Researcher: The target is an HMA domain-containing protein from Actinomycetota.

Target sequence: MSTSFVVEEAGCESCAALVRESLEPLGTVESVEIDEAADVSRVVLSGAVTEAEVGAALAEASEGVGHAYRVRPGSWSD

Starting minibinder sequence: NLKEYSAKVPYEDKNGKPHKVTIKITHKSDSKKALALLANADSVFKKAAKEGASREEIRELAEELVEAIEESLAGEEVTITLDIN

Computed backbone of the complex, before any changes:
């Protein structure tokens, strides 16, 4: 089962790598596509995962990096 | 086996001339710490550019950020490159 969503404020290469690493404990990260112009990363993840779990992982990844990574409201699709 | 991480931020000086700041970290292994430092640098540069920082202000900021990154990564096998053009 694949889940897709958009992560806000994650349009840099380092941001995308941090997002990927923060989500790997939750499931298999199938892809992370950077959209620099929109300042987001588009993620496809497989595994039994909830939006709340992803949100918590992203909030943790945001600590001290000057970005507020979060799932874009309405982008979650499973 | 070297890993390369970079922060690349375009900006315009007060005369409208385009410039770019690049901070690059080459690290012997995967480093979440290096990634976090570069993500923070990206945020800092984007904010400064939005606020209309001059080329000289951006250069000073970049030099300060590189020094802080070097301190944070002291004891690790890294190379840090700064390019301002």
């Amino acid at each position: 089962m694949s889940t897709s969503f958009v992560v806000e404020e994650a349009g840099c290469e380092s941001c995308a790598a941090l997002v990927r690493e923060s989500l790997e404990p939750l499931g298999t990260v199938e892809s992370v596509e950077i959209d620099e112009a929109a300042d987001v990363s588009r993620v496809v993840l497989s595994g039994a995962v909830t939006e709340a779990e992803v949100g918590a992982a992203l909030a943790e990844a945001s600590e001290g990096v000057g970005h507020a990574y979060r799932v874009r409201p309405g982008s979650w699709s499973d | 086996n070297l890993k390369e991480y970079s922060a690349k931020v375009p900006y315009e000086d007060k005369n409208g001339k385009p410039h770019k700041v690049t901070i690059k970290i080459t690290h012997k292994s995967d480093s979440k710490k290096a990634l976090a430092l570069l993500a923070n640098a990206d945020s800092v540069f984007k904010k400064a550019a939005k606020e209309g920082a001059s080329r000289e202000e951006i250069r000073e900021l970049a030099e300060e950020l590189v020094e802080a990154i070097e301190e944070s990564l002291a004891g690790e096998e890294v190379t840090i490159t700064l390019d301002i053009n």

Modeller: All the structures and binding effects discussed here are predicted by computation, and none is measured.

Researcher: What does N40->I/D42->I do to the binder?

Modeller: It brings a large predicted loss. Both positions lie on the binder's first helix. N40 rests against target V65 and shares a backbone hydrogen bond with it, while D42 touches target C12 and hydrogen-bonds to H67. Isoleucine's side chain cannot make that bond to H67, a plausible cause, but the mutant has no reliable placement to inspect.

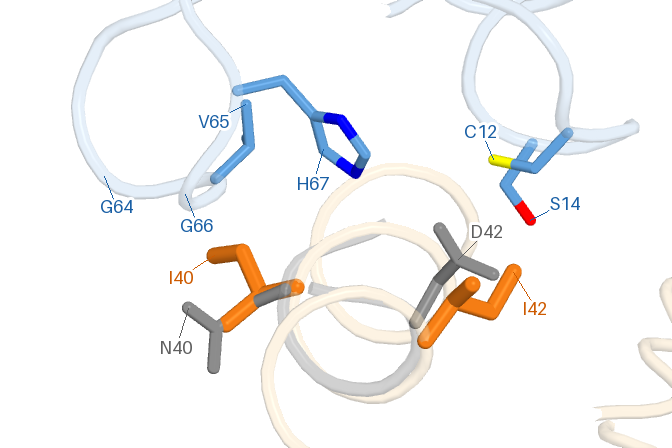
N40->I/D42->I overlaid on the earlier pose near target C12, V65 and H67, with old side chains gray, new ones orange and target residues blue. In every panel, a dashed line is a polar contact in that particular model; a bond that most other predictions lack is treated as absent in the text.

Researcher: And L35->M/A39->D/S43->D, along the same helix?

Modeller: That comes out far behind the starting design in the prediction, with no dependable binding mode. Originally L35 lies against target S14, A17 and L18, the backbone of A39 bonds to target H67, and S43 bonds to the backbone of target G66. Burying new negative charges at such close quarters may be costly.

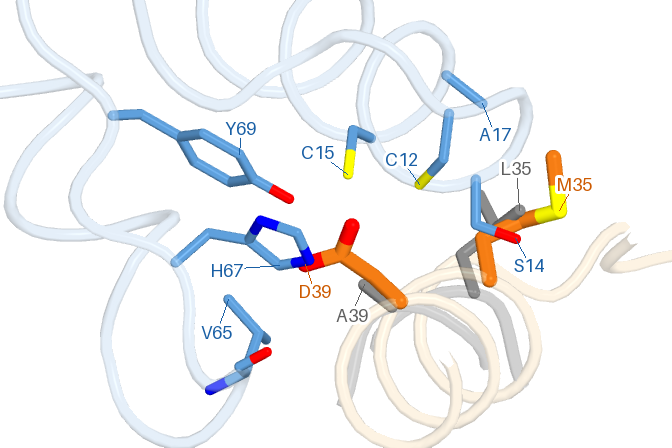
L35->M and A39->D overlaid on the earlier pose near target S14, A17 and H67.

Researcher: What about A36->P/A39->G?

Modeller: The predicted loss is large, and the docking becomes uncertain. Binder A36 only grazes target L18 and V65, and A39 bonds through its backbone, so few side-chain contacts are at stake. Proline and glycine both tend to destabilize helices, which suggests damage to the binding helix itself.

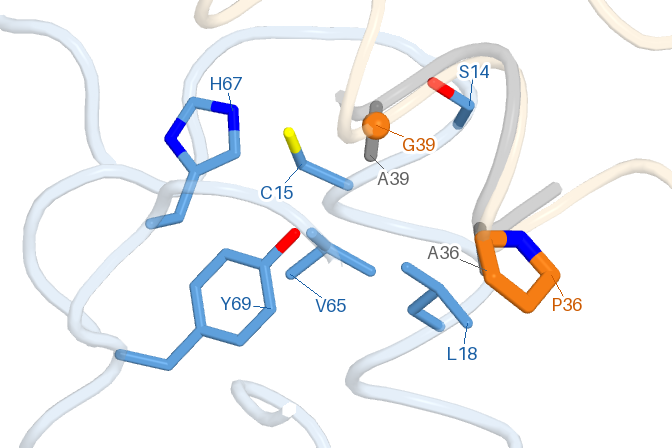
A36->P/A39->G beside target L18, V65 and H67.

Researcher: How does A39->F/D42->R fare?

Modeller: It falls far behind in the prediction and finds no convincing fit. Binder A39 sits close enough to bond to target H67 through its backbone, so a phenyl ring probably lacks room. Arginine also reverses the charge of H67's other partner, binder D42.

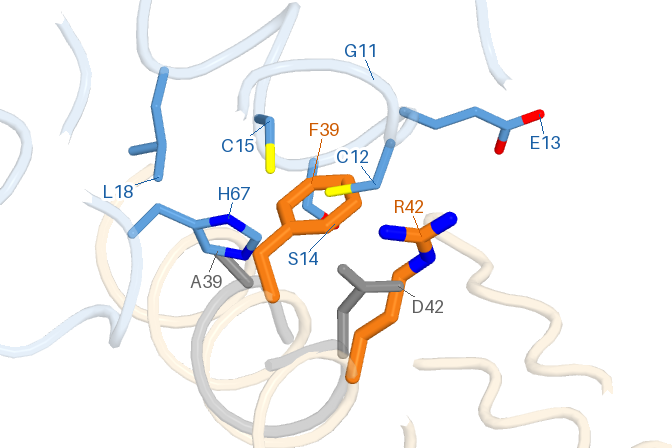
A39->F/D42->R overlaid on the earlier pose near target C12, S14 and H67.

Researcher: And A39->L/D42->K?

Modeller: Again there is a large predicted loss, with no trustworthy complex. Leucine is still much bulkier than alanine, and lysine cannot accept a hydrogen bond from target H67 as aspartate can. Either could be responsible.

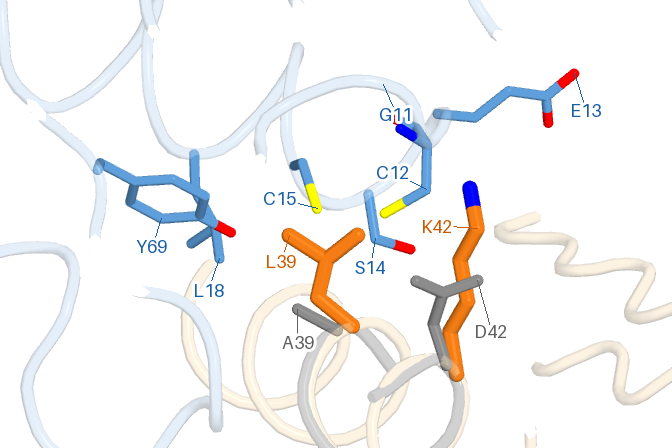
A39->L/D42->K overlaid on the earlier pose near target C12, S14 and C15.

Researcher: What happens with A39->S/D42->T?

Modeller: This mutant also ends up far behind in the prediction, its position on the target unresolved. Serine adds little bulk, so suspicion falls on threonine, which lacks the carboxylate that binder D42 offers target H67. The pair alone cannot settle that.

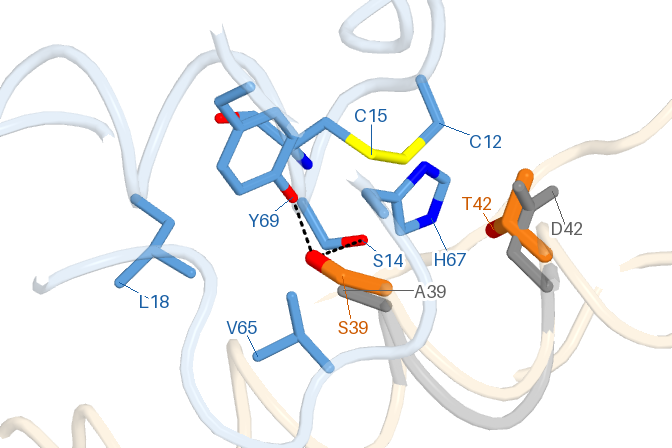
A39->S/D42->T beside target C12, S14 and H67.

Researcher: What does A7->N/K32->R give?

Modeller: A predicted gain, making it the running best. On the binder's first strand, A7 has no lasting target contact, whereas N7 touches target C12 and hydrogen-bonds to the backbones of E13 and S14 and to the S14 side chain. An amide seems well suited to this start of a target helix, where backbone groups lack partners. Binder R32 keeps lysine's contact with target L18 and adds a bond to the A61 backbone. Binder Y5 and L38 also settle against target A17 and S14, respectively. Both substitutions may contribute.

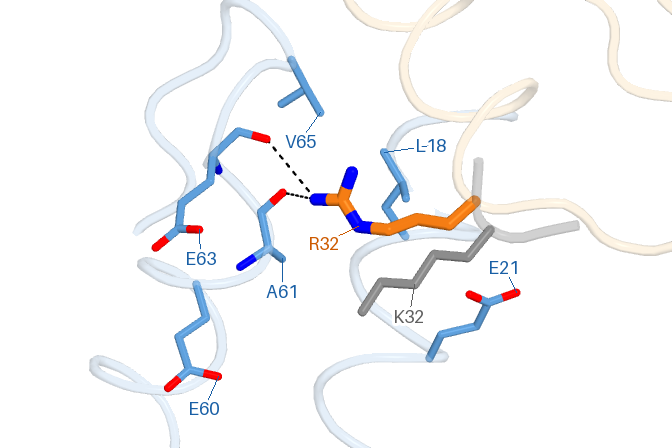
K32->R beside target L18, E21 and A61.

Researcher: On that background, what about Y5->F/K46->R?

Modeller: The prediction is about level, so neither is kept. On the binder's strand, F5 retains tyrosine's contact with target A17 and also meets E13. On the helix, R46 preserves lysine's salt bridge to target D39 and adds bonds to the target backbone at G11 and E36. The extra contacts bring no evident benefit; a ring and a positive charge may be all these positions need.

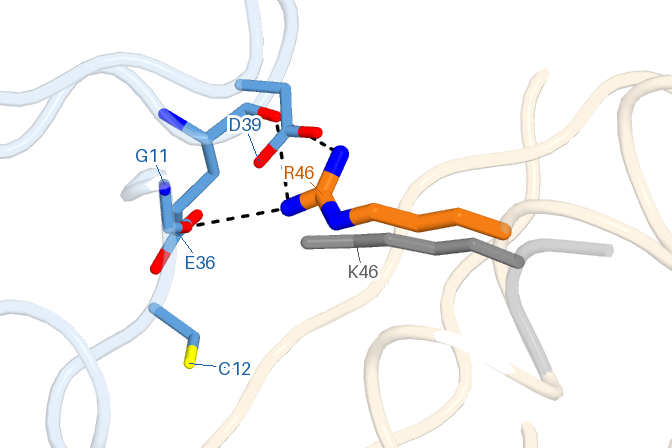
K46->R beside target G11, E36 and D39.

Researcher: And R32->K/N40->R?

Modeller: It roughly ties in the prediction, and the running best stands. Back as lysine, binder residue 32 loses its bond to target A61 and only brushes L18 and E21. R40 keeps asparagine's contacts with target V65 and adds a bond to the G64 backbone. Elsewhere, binder K8 gains a salt bridge to target E36, while binder S43 loses its bond to G66. These changes may cancel.

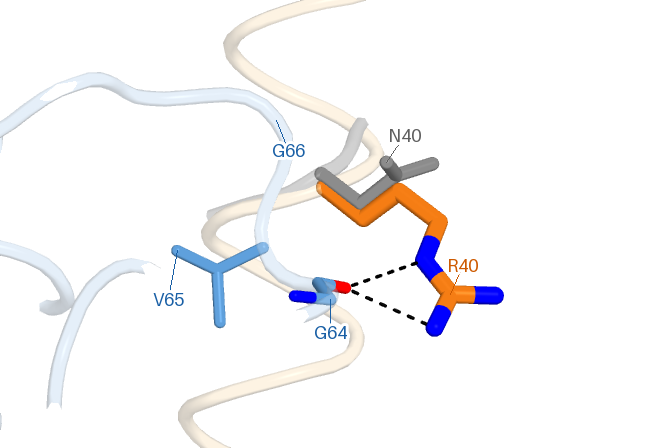
N40->R beside target G64, V65 and G66.

Researcher: How about D30->E/A39->S?

Modeller: Predicted binding is essentially unchanged, and the pair is not adopted. Binder residue 30 is in a loop and engages the target in neither form. S39 keeps the backbone bonds that alanine now makes to target S14 and H67, and adds bonds to S14 and the C15 backbone, while binder Y5 loses touch with A17. Serine evidently fits, which points toward D42->T in the earlier loss, although the background differs.

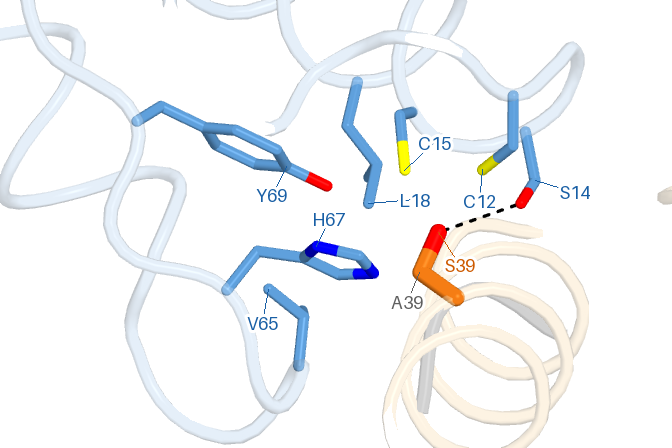
A39->S beside target S14, C15 and H67.

Researcher: What does R32->H/A36->W/D42->I do?

Modeller: It causes a large predicted loss and leaves no credible docking. Histidine lacks the reach that takes binder R32 to the target A61 backbone, tryptophan adds rigid bulk near target L18 and V65, and isoleucine removes the carboxylate facing H67. Their effects cannot be separated.

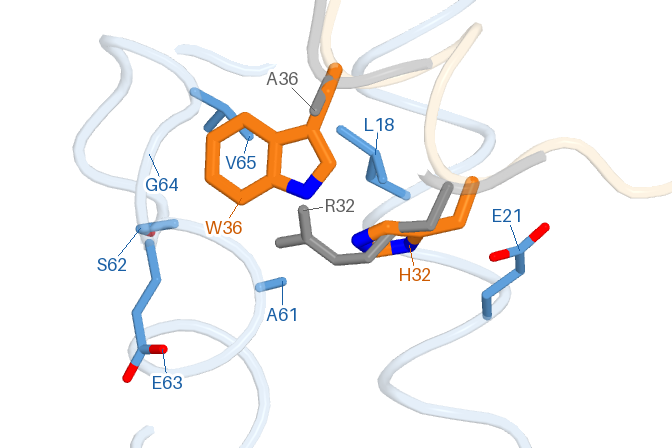
R32->H and A36->W overlaid on the earlier pose near target L18, A61 and V65.

Researcher: And K8->R/A36->R?

Modeller: This pair comes out ahead in the prediction and becomes the running best. On the binder's strand, K8 only skims target E13 and E36, whereas R8 forms salt bridges with both. On the helix, R36 turns alanine's faint contact with target L18 and V65 into proper packing and bonds to the E63 backbone. Arginine's flexible hydrocarbon stem and polar tip seem to suit that mixed surface. The gain, which belongs to the pair, comes despite binder S43 losing its bond to target G66.

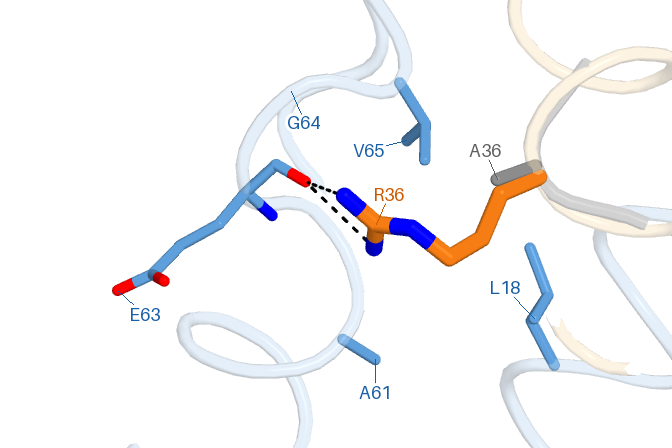
A36->R beside target L18, E63 and V65.

Researcher: What comes of N40->K/V44->E/F45->L?

Modeller: A predicted gain, and all three carry forward into the running best. The contacts do not explain it. Binder K40 lies against target V65 just as N40 does, and helix positions 44 and 45 have no persistent target contact before or after. Lysine, glutamate and leucine all favor helices, so a steadier binding helix is one possibility.

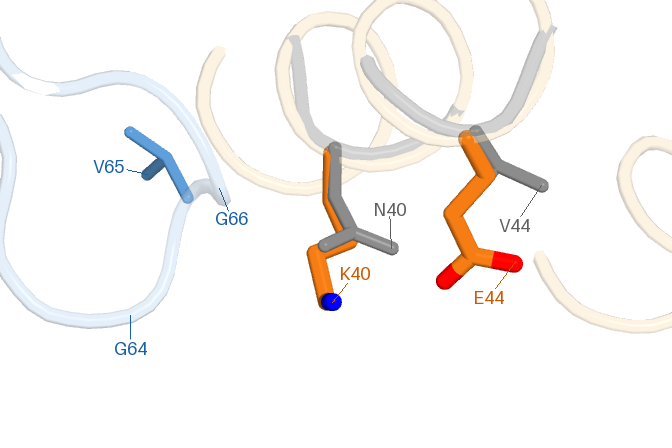
N40->K and V44->E with target G64, V65 and G66.

Researcher: How does N7->H/R32->T compare?

Modeller: It trails far behind in the prediction. Binder H7 still touches target C12 and bonds to S14, but lacks asparagine's bonds to the E13 and S14 backbones. R32, which in the running best forms a salt bridge with target E21, gives way to a threonine with neutral contacts there. Binder L38 and A39 also lose their hold on S14. The new bond from binder R36 to the target A61 backbone apparently cannot compensate.

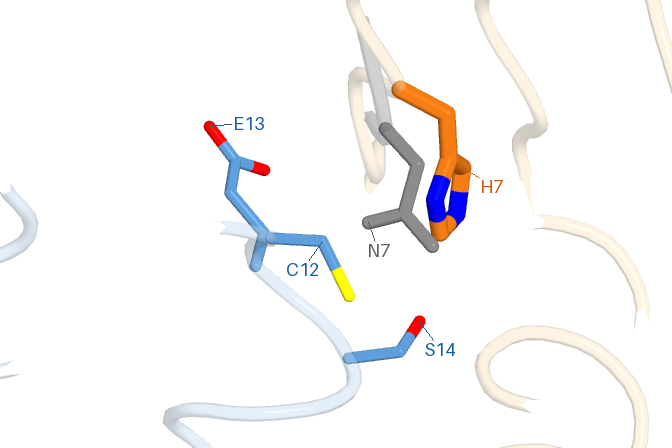
N7->H beside target C12, E13 and S14.

Researcher: What about N7->F/R36->L?

Modeller: The predicted loss is large. Binder F7 keeps the contact with target C12 but none of asparagine's hydrogen bonds. L36 still rests against target L18 and V65 but cannot bond to the E63 backbone. Although binder S6 gains bonds to target E13, the result suggests that hydrophobic contact is not enough at one or both substituted positions.

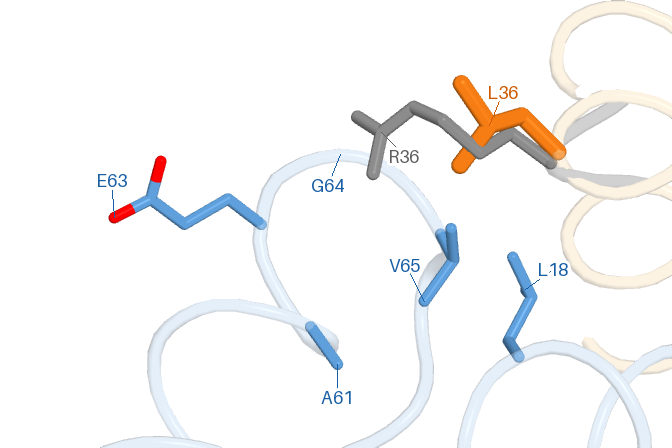
R36->L beside target L18, E63 and V65.

Researcher: And R36->Q/A39->G/D42->P?

Modeller: The prediction puts it far behind the running best. Binder Q36 keeps arginine's contacts and adds a bond to the target A61 backbone. However, G39 loses the backbone bonds to target S14 and H67, and P42 touches C12 without bonding to H67. Binder L38, K40 and S43 also lose contacts, consistent with glycine and proline disturbing the helix.

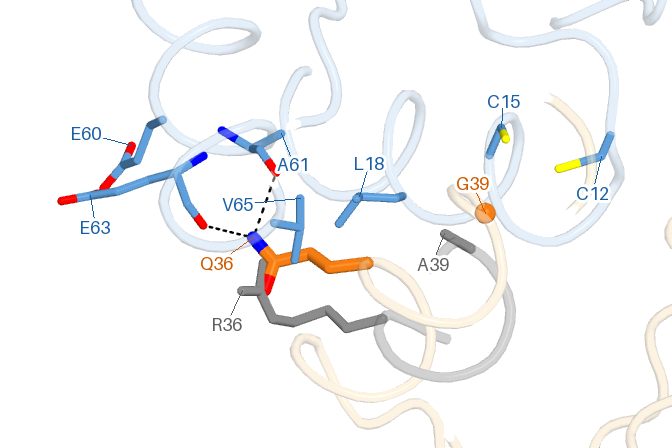
R36->Q and A39->G beside target C15, L18, E63 and V65.

Researcher: What does E4->D/L38->F do?

Modeller: It gives a predicted loss, though a milder one. On the binder's strand, residue 4 hardly reaches target E13 in either form. On the helix, L38 sits against target S14, while F38 only grazes it. The flat ring probably fits less well than leucine, although the aspartate may contribute too.

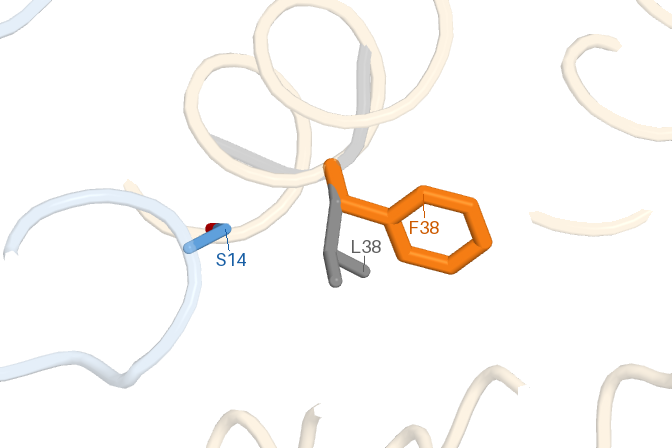
L38->F beside target S14.

Researcher: And R32->N/L35->V/A39->H?

Modeller: That lands far behind in the prediction, with no reliable arrangement on the target. Asparagine cannot keep binder R32's salt bridge to target E21, valine has less reach than L35 toward target A17 and L18, and histidine probably crowds the space by S14 and H67. Any of these could matter.

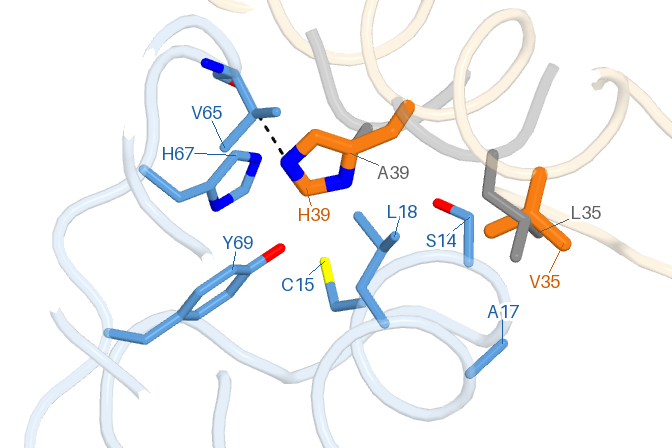
L35->V and A39->H beside target S14, A17, L18 and H67.

Researcher: Which design is best overall?

Modeller: The one carrying A7->N/K8->R/K32->R/A36->R/N40->K/V44->E/F45->L. It comes out far ahead of the start in the prediction, with a confidently modelled interface.

Its sequence is: NLKEYSNRVPYEDKNGKPHKVTIKITHKSDSRKALRLLAKADSELKKAAKEGASREEIRELAEELVEAIEESLAGEEVTITLDIN

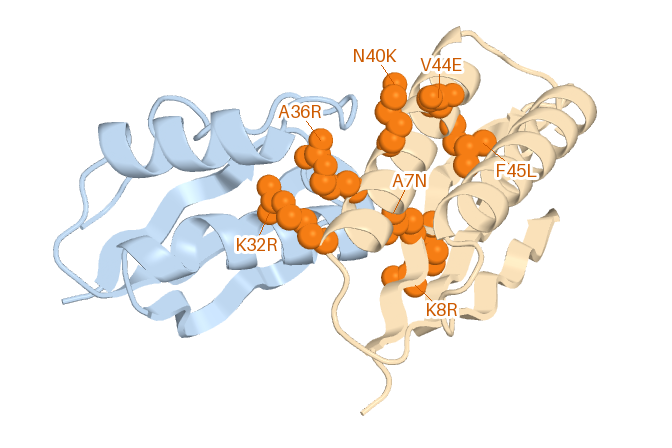
The whole final complex, with the target pale blue, the binder pale orange and side chains that differ from the start as orange spheres.

Researcher: What does this target want from a binder?

Modeller: The predictions favor a strand and a helix that together grip the target around C12 to L18, with the helix also meeting the loop from E63 to H67. On the binder's strand, they favor asparagine at 7 to bond with the target backbone at E13 and S14, and arginine at 8 for target E13 and E36.

On the binder's helix, they favor leucines at 35 and 38 against the target helix, a small alanine or serine at 39, aspartate at 42 for target H67, and serine at 43 beside target G66. Long, positive side chains suit the surrounding positions: binder 32 for target E21, 36 for L18, V65 and the E63 backbone, 40 for V65, and 46 for D39.

The predictions argue against bulk or charge at binder 39, replacing D42, rings at 7, short side chains at 32, and glycine or proline within the helix. Since every substitution comes with others, these preferences are inferences, best supported at 39 and 42, where the pattern recurs most often.